The target is the transcriptional regulator LmrA/YxaF-like C-terminal domain-containing protein from Actinomycetes: MFEDYARDFLADPDLDRALRAFFDFTITSMTTGEPARGCLTTKTAIDSKADGERINAALRRLLDGLEDLVRDRLSAEDTRLALPAADAARVLVTMTRGIVVMERVHQDPDRLRATARSLIDMVLAGRRRADPNGR

The binder, a 92-residue minibinder, starts as: STKDLILGFLDDQELIVEIMEKHGKISSDEAKENKAILKEMKILIKDEISEDDEELLLRILFKLLPKFLFIDDIDVSLKKALKDIKEEIKNS

Modelled complex:
């Protein structure tokens, strides 16, 4: 790969590295800087219900766009997936939100990276079913 | 496309800046500065990057995502992101 791994999350031609970069980017973004960071919608108190809904709609568009992008990347290597690409993308993007919650509890980036690696390993376990020799 | 996705993110960030200003979460000067930065980013992405250059677009998205998802201080993050985007375009 001609780029350093932290910069090329979904562009990396190696799917395993691309997914690791995606989560490492997410974890680094939440655990770097002063003060501690979090999801924009959980940190913004808005007095208007209508404006709060507009912010939520923007977040939905962002997360839906990320899910589409991840799904497209996964679809190119469908035989490596333990789930259909759409389901795998939803799981992966959903777990970036779970990492935010767990960061607030543990504040331990290495634990978060270990969780992400386990999830990636499960998603990339392959769709070949009941391989007696692979158990 | 990835280019349309990035431009949509920038439009949504502008909306969020306007809402935050309306509710006193940022000053009018901060809102003005952030909107100017977002406008410049949109122009660069529209005019300087081919929608076929998927690798460059993904690198730019990578520079933008922390600023959109995980940052309380929009002003500082957007200035750095604009600088990073200009460098990516220059080096492409």
């Amino acid at each position: 790969m001609f780029e350093d791994y932290a910069r090329d999350f979904l562009a990396d031609p190696d799917l395993d590295r691309a997914l690791r970069a995606f989560f490492d980017f997410t974890i680094t973004s939440m655990t770097t800087g002063e003060p501690a960071r979090g999801c924009l919608t959980t940190k913004t108190a808005i007095d208007s219900k209508a404006d709060g809904e507009r912010i939520n709609a923007a977040l939905r568009r962002l997360l839906d766009g990320l899910e589409d992008l991840v799904r497209d990347r996964l679809s190119a290597e469908d035989t490596r997936l333990a789930l259909p690409a759409a389901d795998a993308a939803r799981v992966l993007v959903t777990m970036t939100r779970g990492i935010v919650v767990m960061e607030r509890v543990h504040q331990d980036p290495d634990r978060l990276r270990a969780t992400a690696r386990s999830l990636i390993d499960m998603v990339l376990a392959g769709r070949r079913r009941a391989d007696p020799n692979g158990r | 496309s990835t280019k349309d996705l990035i431009l949509g993110f920038l439009d949504d960030q502008e909306l969020i800046v306007e809402i935050m200003e309306k509710h006193g979460k940022i000053s009018s000067d901060e809102a003005k500065e952030n909107k100017a930065i977002l406008k410049e980013m949109k122009i660069l992405i529209k005019d300087e990057i081919s929608e076929d250059d998927e690798e460059l677009l993904l690198r730019i998205l990578f520079k933008l995502l922390p600023k959109f998802l995980f940052i309380d201080d929009i002003d500082v993050s957007l200035k750095k992101a604009l600088k990073d985007i200009k460098e990516e375009i220059k080096n492409s």

Every structure and every verdict on binding here is computed, not measured.

Mutant 1: I19→R / F62→Y / F70→T

Q: If I19→R / F62→Y / F70→T were made together, would predicted binding to the target suffer?

A: Yes, by a large margin, and the starting design stays the running best. I19, on helix 1, packs on the target's I46, D51, R54 and I55. F62 and F70, on helix 3, pack on its A6, F9 and F25, and on its T26, S29, M30 and G38. The mutant has no dependable modelled pose, so its new contacts can't be read. All three substitutions add polarity to greasy contacts, a plausible problem, but the trio can't say which matters most.

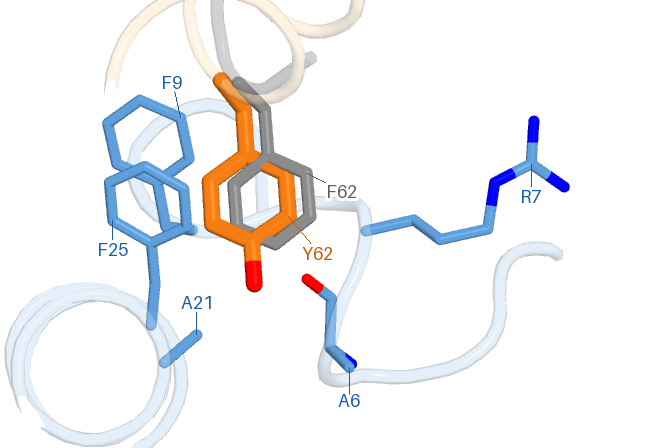
F62→Y, laid onto the earlier pose, with the old side chain gray, the new one orange and the target's A6, R7, F9, A21 and F25 blue. The close-ups each come from a single predicted structure, whose polar contacts are dashed; a bond that most other predictions lack is treated as absent in the text.

Mutant 2: K25→E / L69→I / I71→A

Q: How would K25→E / L69→I / I71→A change the binder's predicted engagement with the target?

A: It leaves engagement about unchanged, so the running best stays. In the loop after helix 1, K25 has little contact, while E25 forms a salt bridge with the target's K43. On helix 3, I69 still packs on the target's L62 but loses a backbone H-bond to L40. I71, in the next loop, touches little before or after trimming. Perhaps the gain and the loss offset each other.

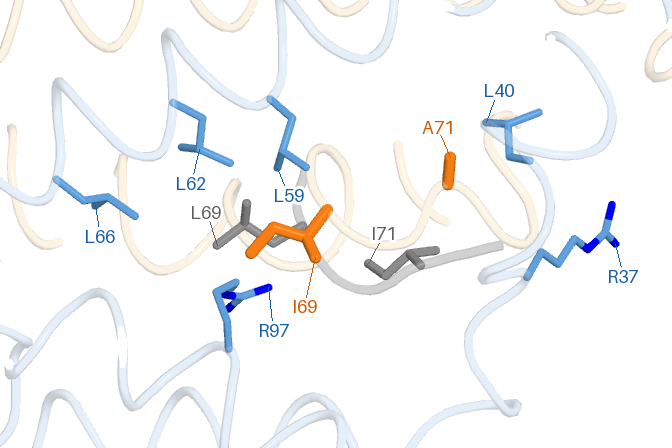
L69→I and I71→A beside the target's R37, L40, L59, L62, L66 and R97.

Mutant 3: D12→N / R59→K / L69→F

Q: Does D12→N / R59→K / L69→F undermine what the running best is predicted to do well against the target?

A: Yes, it is predicted to bind worse, and it is not kept. On helix 1, D12 has a salt bridge with the target's R61; neutral N12 gives that up for an H-bond to the backbone of A58. On helix 3, K59 gains a salt bridge with the target's E3, while F69 loses the packing on L62 that L69 had. The lost charge pair may contribute, but the pose also shifts and the three changes are not separated.

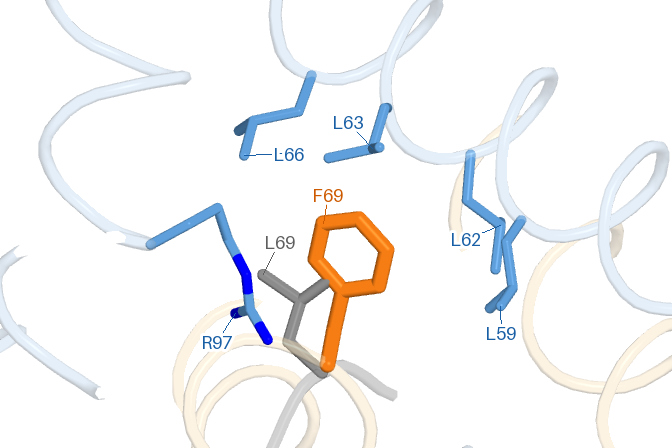
L69→F beside the target's L59, L62, L63, L66 and R97.

Mutant 4: D12→E / F70→I / D72→Q

Q: Can you tell me, is the D12→E / F70→I / D72→Q mutant predicted to be better, worse or the same as the running best?

A: Far worse, so the running best stands. D12 pairs with the target's R61, F70 packs on its T26, S29, M30 and G38, and D72, in the loop after helix 3, pairs with its K43. E12 keeps the negative charge, I70 stays greasy but is smaller and not aromatic, and Q72 drops its charge. With no reliable modelled pose, the cause stays open.

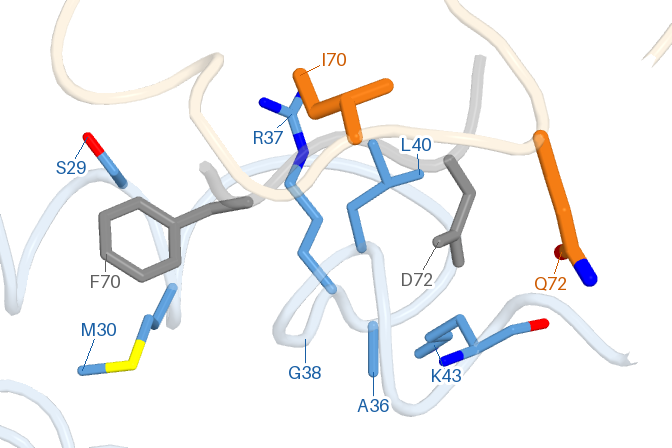
F70→I and D72→Q, laid onto the earlier pose, near the target's S29, M30, A36, R37, G38, L40 and K43.

Mutant 5: L65→P

Q: Does the L65→P mutant show enhanced predicted affinity over the running best?

A: No, it is greatly diminished, and L65 stays. This leucine sits within helix 3 and packs on the target's F9, F25 and L66. Proline has no backbone N-H to give to a helix's H-bonds, so it probably disturbs the very segment that carries much of the interface. No trustworthy pose is modelled.

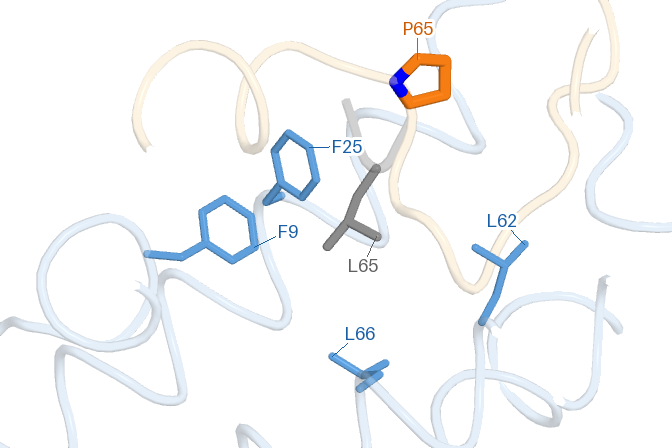
L65→P beside the target's F9, F25, L62 and L66.

Mutant 6: H23→R

Q: After H23→R, is the binder predicted to hold the target more or less avidly?

A: Much less avidly, it seems, so H23 stays. Near the end of helix 1, H23 packs on the target's I46 and S48 and H-bonds to D51. R23 looks richer on paper, with salt bridges to the target's D47 and D51 and an H-bond to S48. Yet it loses the packing on I46, and the pose shifts. The local contacts alone don't explain so large a drop.

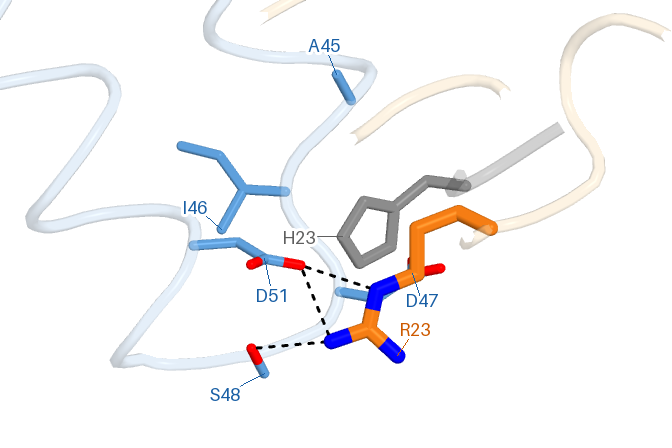
H23→R beside the target's A45, I46, D47, S48 and D51.

Mutant 7: K22→R

Q: If K22→R were made, would predicted binding to the target suffer?

A: Yes, it is predicted to be worse, and K22 stays. K22, on helix 1, has a salt bridge with the target's D51. R22 keeps that pair but also comes close to the target's R54, and like charges repel, which may be part of the cost. The pose shifts as well, and helix 3 loses some packing.

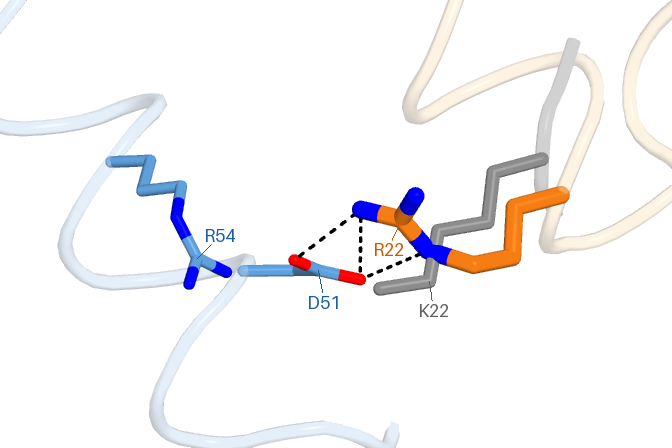
K22→R beside the target's D51 and R54.

Mutant 8: F70→D

Q: How would F70→D change the binder's predicted engagement with the target?

A: It leaves engagement about the same, and F70 stays in the running best. F70 packs on the target's T26, S29, M30 and G38, and D70 gives up nearly all of that. Elsewhere the binder's R59 gains a salt bridge with the target's D4, which might compensate, though other packing is lost too. The contacts don't fully explain the tie.

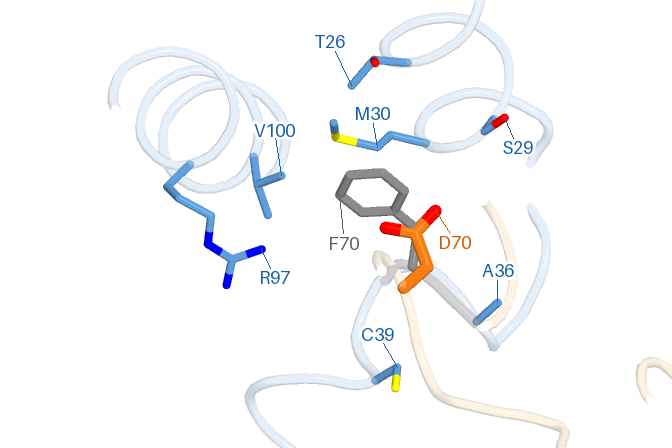
F70→D beside the target's T26, S29, M30, A36, C39, R97 and V100.

Mutant 9: I19→R

Q: Does I19→R alone undermine what the running best is predicted to do well against the target?

A: Yes, severely, and I19 stays. It packs among the target's I46, D51, R54 and I55. R19 brings a long, charged side chain to a partly greasy spot with the target's own R54 nearby, a likely misfit, and no dependable pose results. This substitution is therefore enough by itself for a large predicted loss, which sheds light on the first mutant without clearing its other two changes.

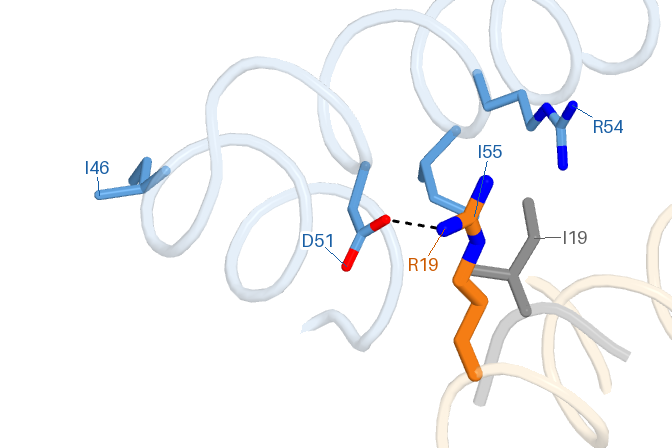
I19→R beside the target's I46, D51, R54 and I55.

Mutant 10: H23→N / F62→L / P66→T

Q: Can you tell me, is the H23→N / F62→L / P66→T mutant predicted to be better, worse or the same as the running best?

A: Far worse, so nothing is carried forward. H23 has its contacts with the target's I46, S48 and D51; F62 packs on A6, F9 and F25; P66, also on helix 3, packs on F25 and S29. The replacements are smaller at 23 and 62, and more polar at 66. Lost packing is a reasonable suspicion, but with no reliable pose, no single change can be blamed.

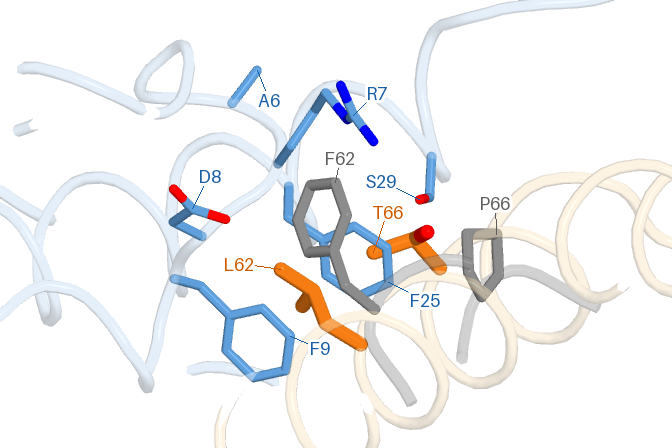
F62→L and P66→T, laid onto the earlier pose, near the target's A6, R7, D8, F9, F25 and S29.

Mutant 11: P66→M

Q: Does the P66→M mutant show enhanced predicted affinity over the running best?

A: Yes, greatly enhanced, and M66 is carried forward in the new running best. P66 packs on the target's F25 and S29, whereas M66 packs on F22, F25 and L66. A long, flexible, greasy side chain probably suits this greasy patch better. The pose also shifts, and the binder's F62 now packs on the target's F22 too.

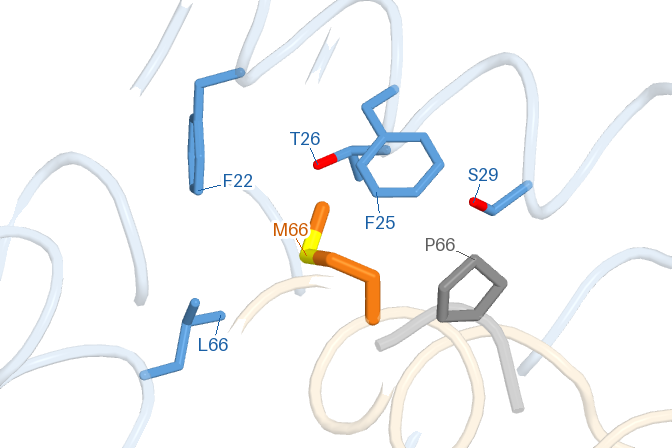
P66→M beside the target's F22, F25, T26, S29 and L66.

Mutant 12: M20→Y

Q: After M20→Y, is the binder predicted to hold the target more or less avidly?

A: Apparently neither; binding looks about unchanged, and M20 stays. M20, on helix 1, has no steady contact with the target. Y20 packs on the target's K43, I46 and I55 and H-bonds to the backbone of K43. These added contacts bring no clear predicted gain, and the structure doesn't show why.

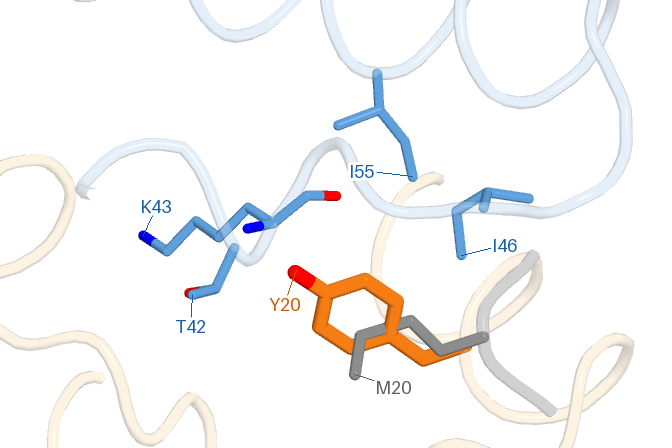
M20→Y beside the target's T42, K43, I46 and I55.

Mutant 13: R59→K / F62→R / L69→Q

Q: If R59→K / F62→R / L69→Q were made, would predicted binding to the target suffer?

A: Yes, by a large margin, and the running best stays. F62 now packs on the target's A6, F9, F22, L66 and L69; R62 keeps only L69 and adds a salt bridge with D8. L69 packs on the target's L62, L63 and L66; Q69 keeps only L66 and H-bonds to R97. K59 moves away from the target's R7. Losing greasy packing at 62 and 69 probably outweighs the new polar contacts, though the shares can't be split.

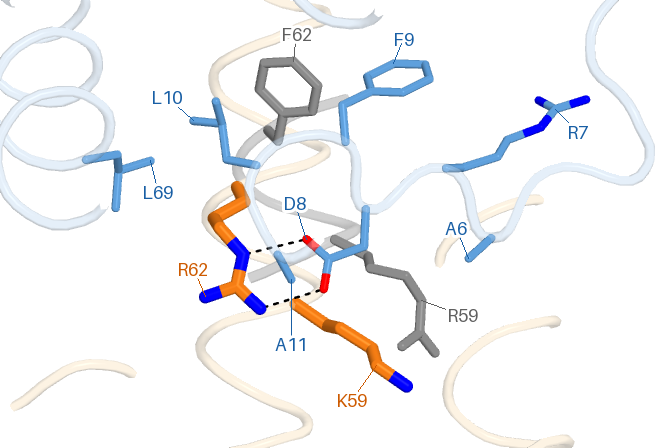
R59→K and F62→R beside the target's A6, R7, D8, F9, L10, A11 and L69.

Mutant 14: D12→A / F62→L / F70→N

Q: How would D12→A / F62→L / F70→N change the binder's predicted engagement with the target?

A: It weakens engagement greatly, so all three originals stay. A12 cannot pair with the target's R61, L62 is smaller than the phenylalanine it replaces, and N70 puts a polar group where F70 packs on the target's T26, L66, T96 and V100. Each could cost something, but no dependable pose shows which does.

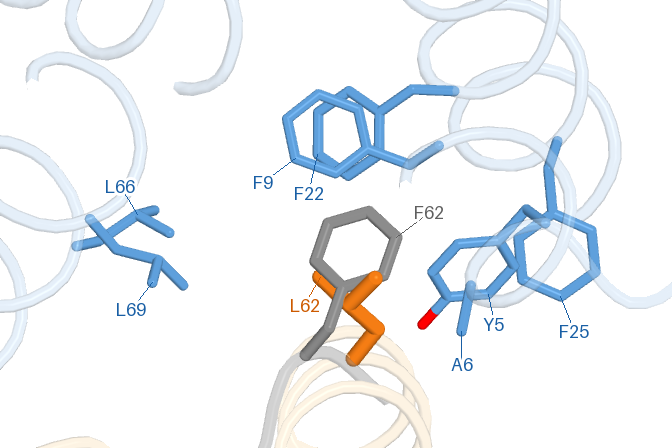
F62→L beside the target's Y5, A6, F9, F22, F25, L66 and L69.

Mutant 15: I19→V / K67→Y / E87→Q

Q: Does I19→V / K67→Y / E87→Q undermine what the running best is predicted to do well against the target?

A: No, it builds on it: predicted binding is better, and all three substitutions are carried forward. V19 still packs on the target's I46, D51 and I55, giving up only R54. On helix 3, K67 hardly meets the target, while Y67 packs on F25, an aromatic partner. Residue 87, on helix 4, has no steady contact before or after. The new tyrosine is a likely contributor, but the three are not tested apart.

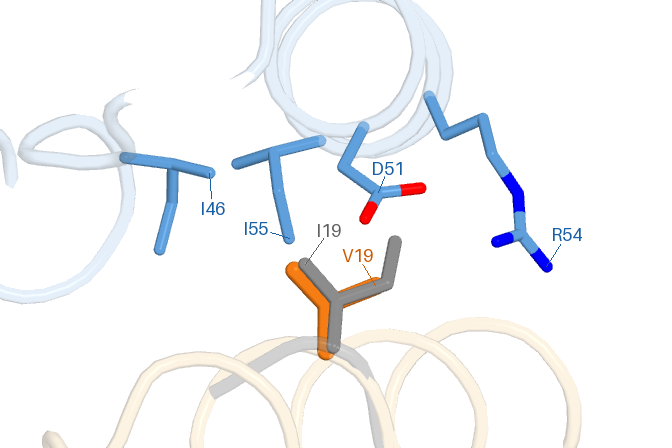
I19→V beside the target's I46, D51, R54 and I55.

Mutant 16: F9→E

Q: Can you tell me, is the F9→E mutant predicted to be better, worse or the same as the running best?

A: About the same, so F9 stays. The binder's F9, on helix 1, packs on the target's R61 and L62; E9 keeps only L62. The modest contact lost may simply matter little here.

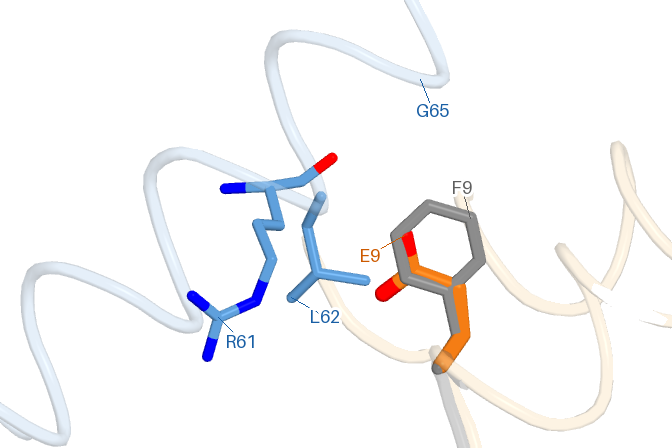
F9→E beside the target's R61, L62 and G65.

What the target wants

The overall best is mutant 15, which carries P66→M, I19→V, K67→Y and E87→Q and is predicted to bind far better than the start: STKDLILGFLDDQELIVEVMEKHGKISSDEAKENKAILKEMKILIKDEISEDDEELLLRILFKLLMYFLFIDDIDVSLKKALKDIKQEIKNS

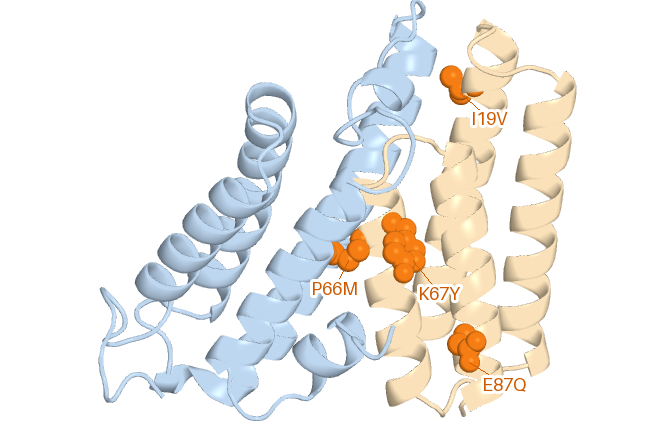
The whole final complex, target pale blue and binder pale orange, with the side chains that differ from the start as orange spheres.

Q: What does this target want from a binder, as far as the predictions go?

A: They favor a greasy helix 3 against the target's F9, F22, F25 and L66. Methionine at 66 has the clearest support, since it is tested alone. Tyrosine at 67 looks helpful but arrives in company. Phenylalanine at 62 looks worth keeping: Y, L and R all appear in far worse mutants, though never alone. Position 69 seems to prefer an aliphatic side chain; isoleucine appears in a tie, phenylalanine and glutamine in losing combinations. Proline at 65 is best avoided.

On helix 1, the predictions favor a mid-sized aliphatic residue at 19, isoleucine or valine, and strongly disfavor arginine. They favor lysine over arginine at 22, facing the target's D51, and histidine over arginine at 23. Aspartate at 12, paired with the target's R61, seems worth keeping, but its replacements are only ever tested in groups.

Some positions look forgiving: 9 and 20 each accept the one change tried. So does 70 with aspartate in the starting design, although other changes there sit in losing groups and F70 has different neighbours once M66 is in place. The broader lesson is that added contacts, even salt bridges, don't guarantee a better prediction; R23 and Y20 both show that.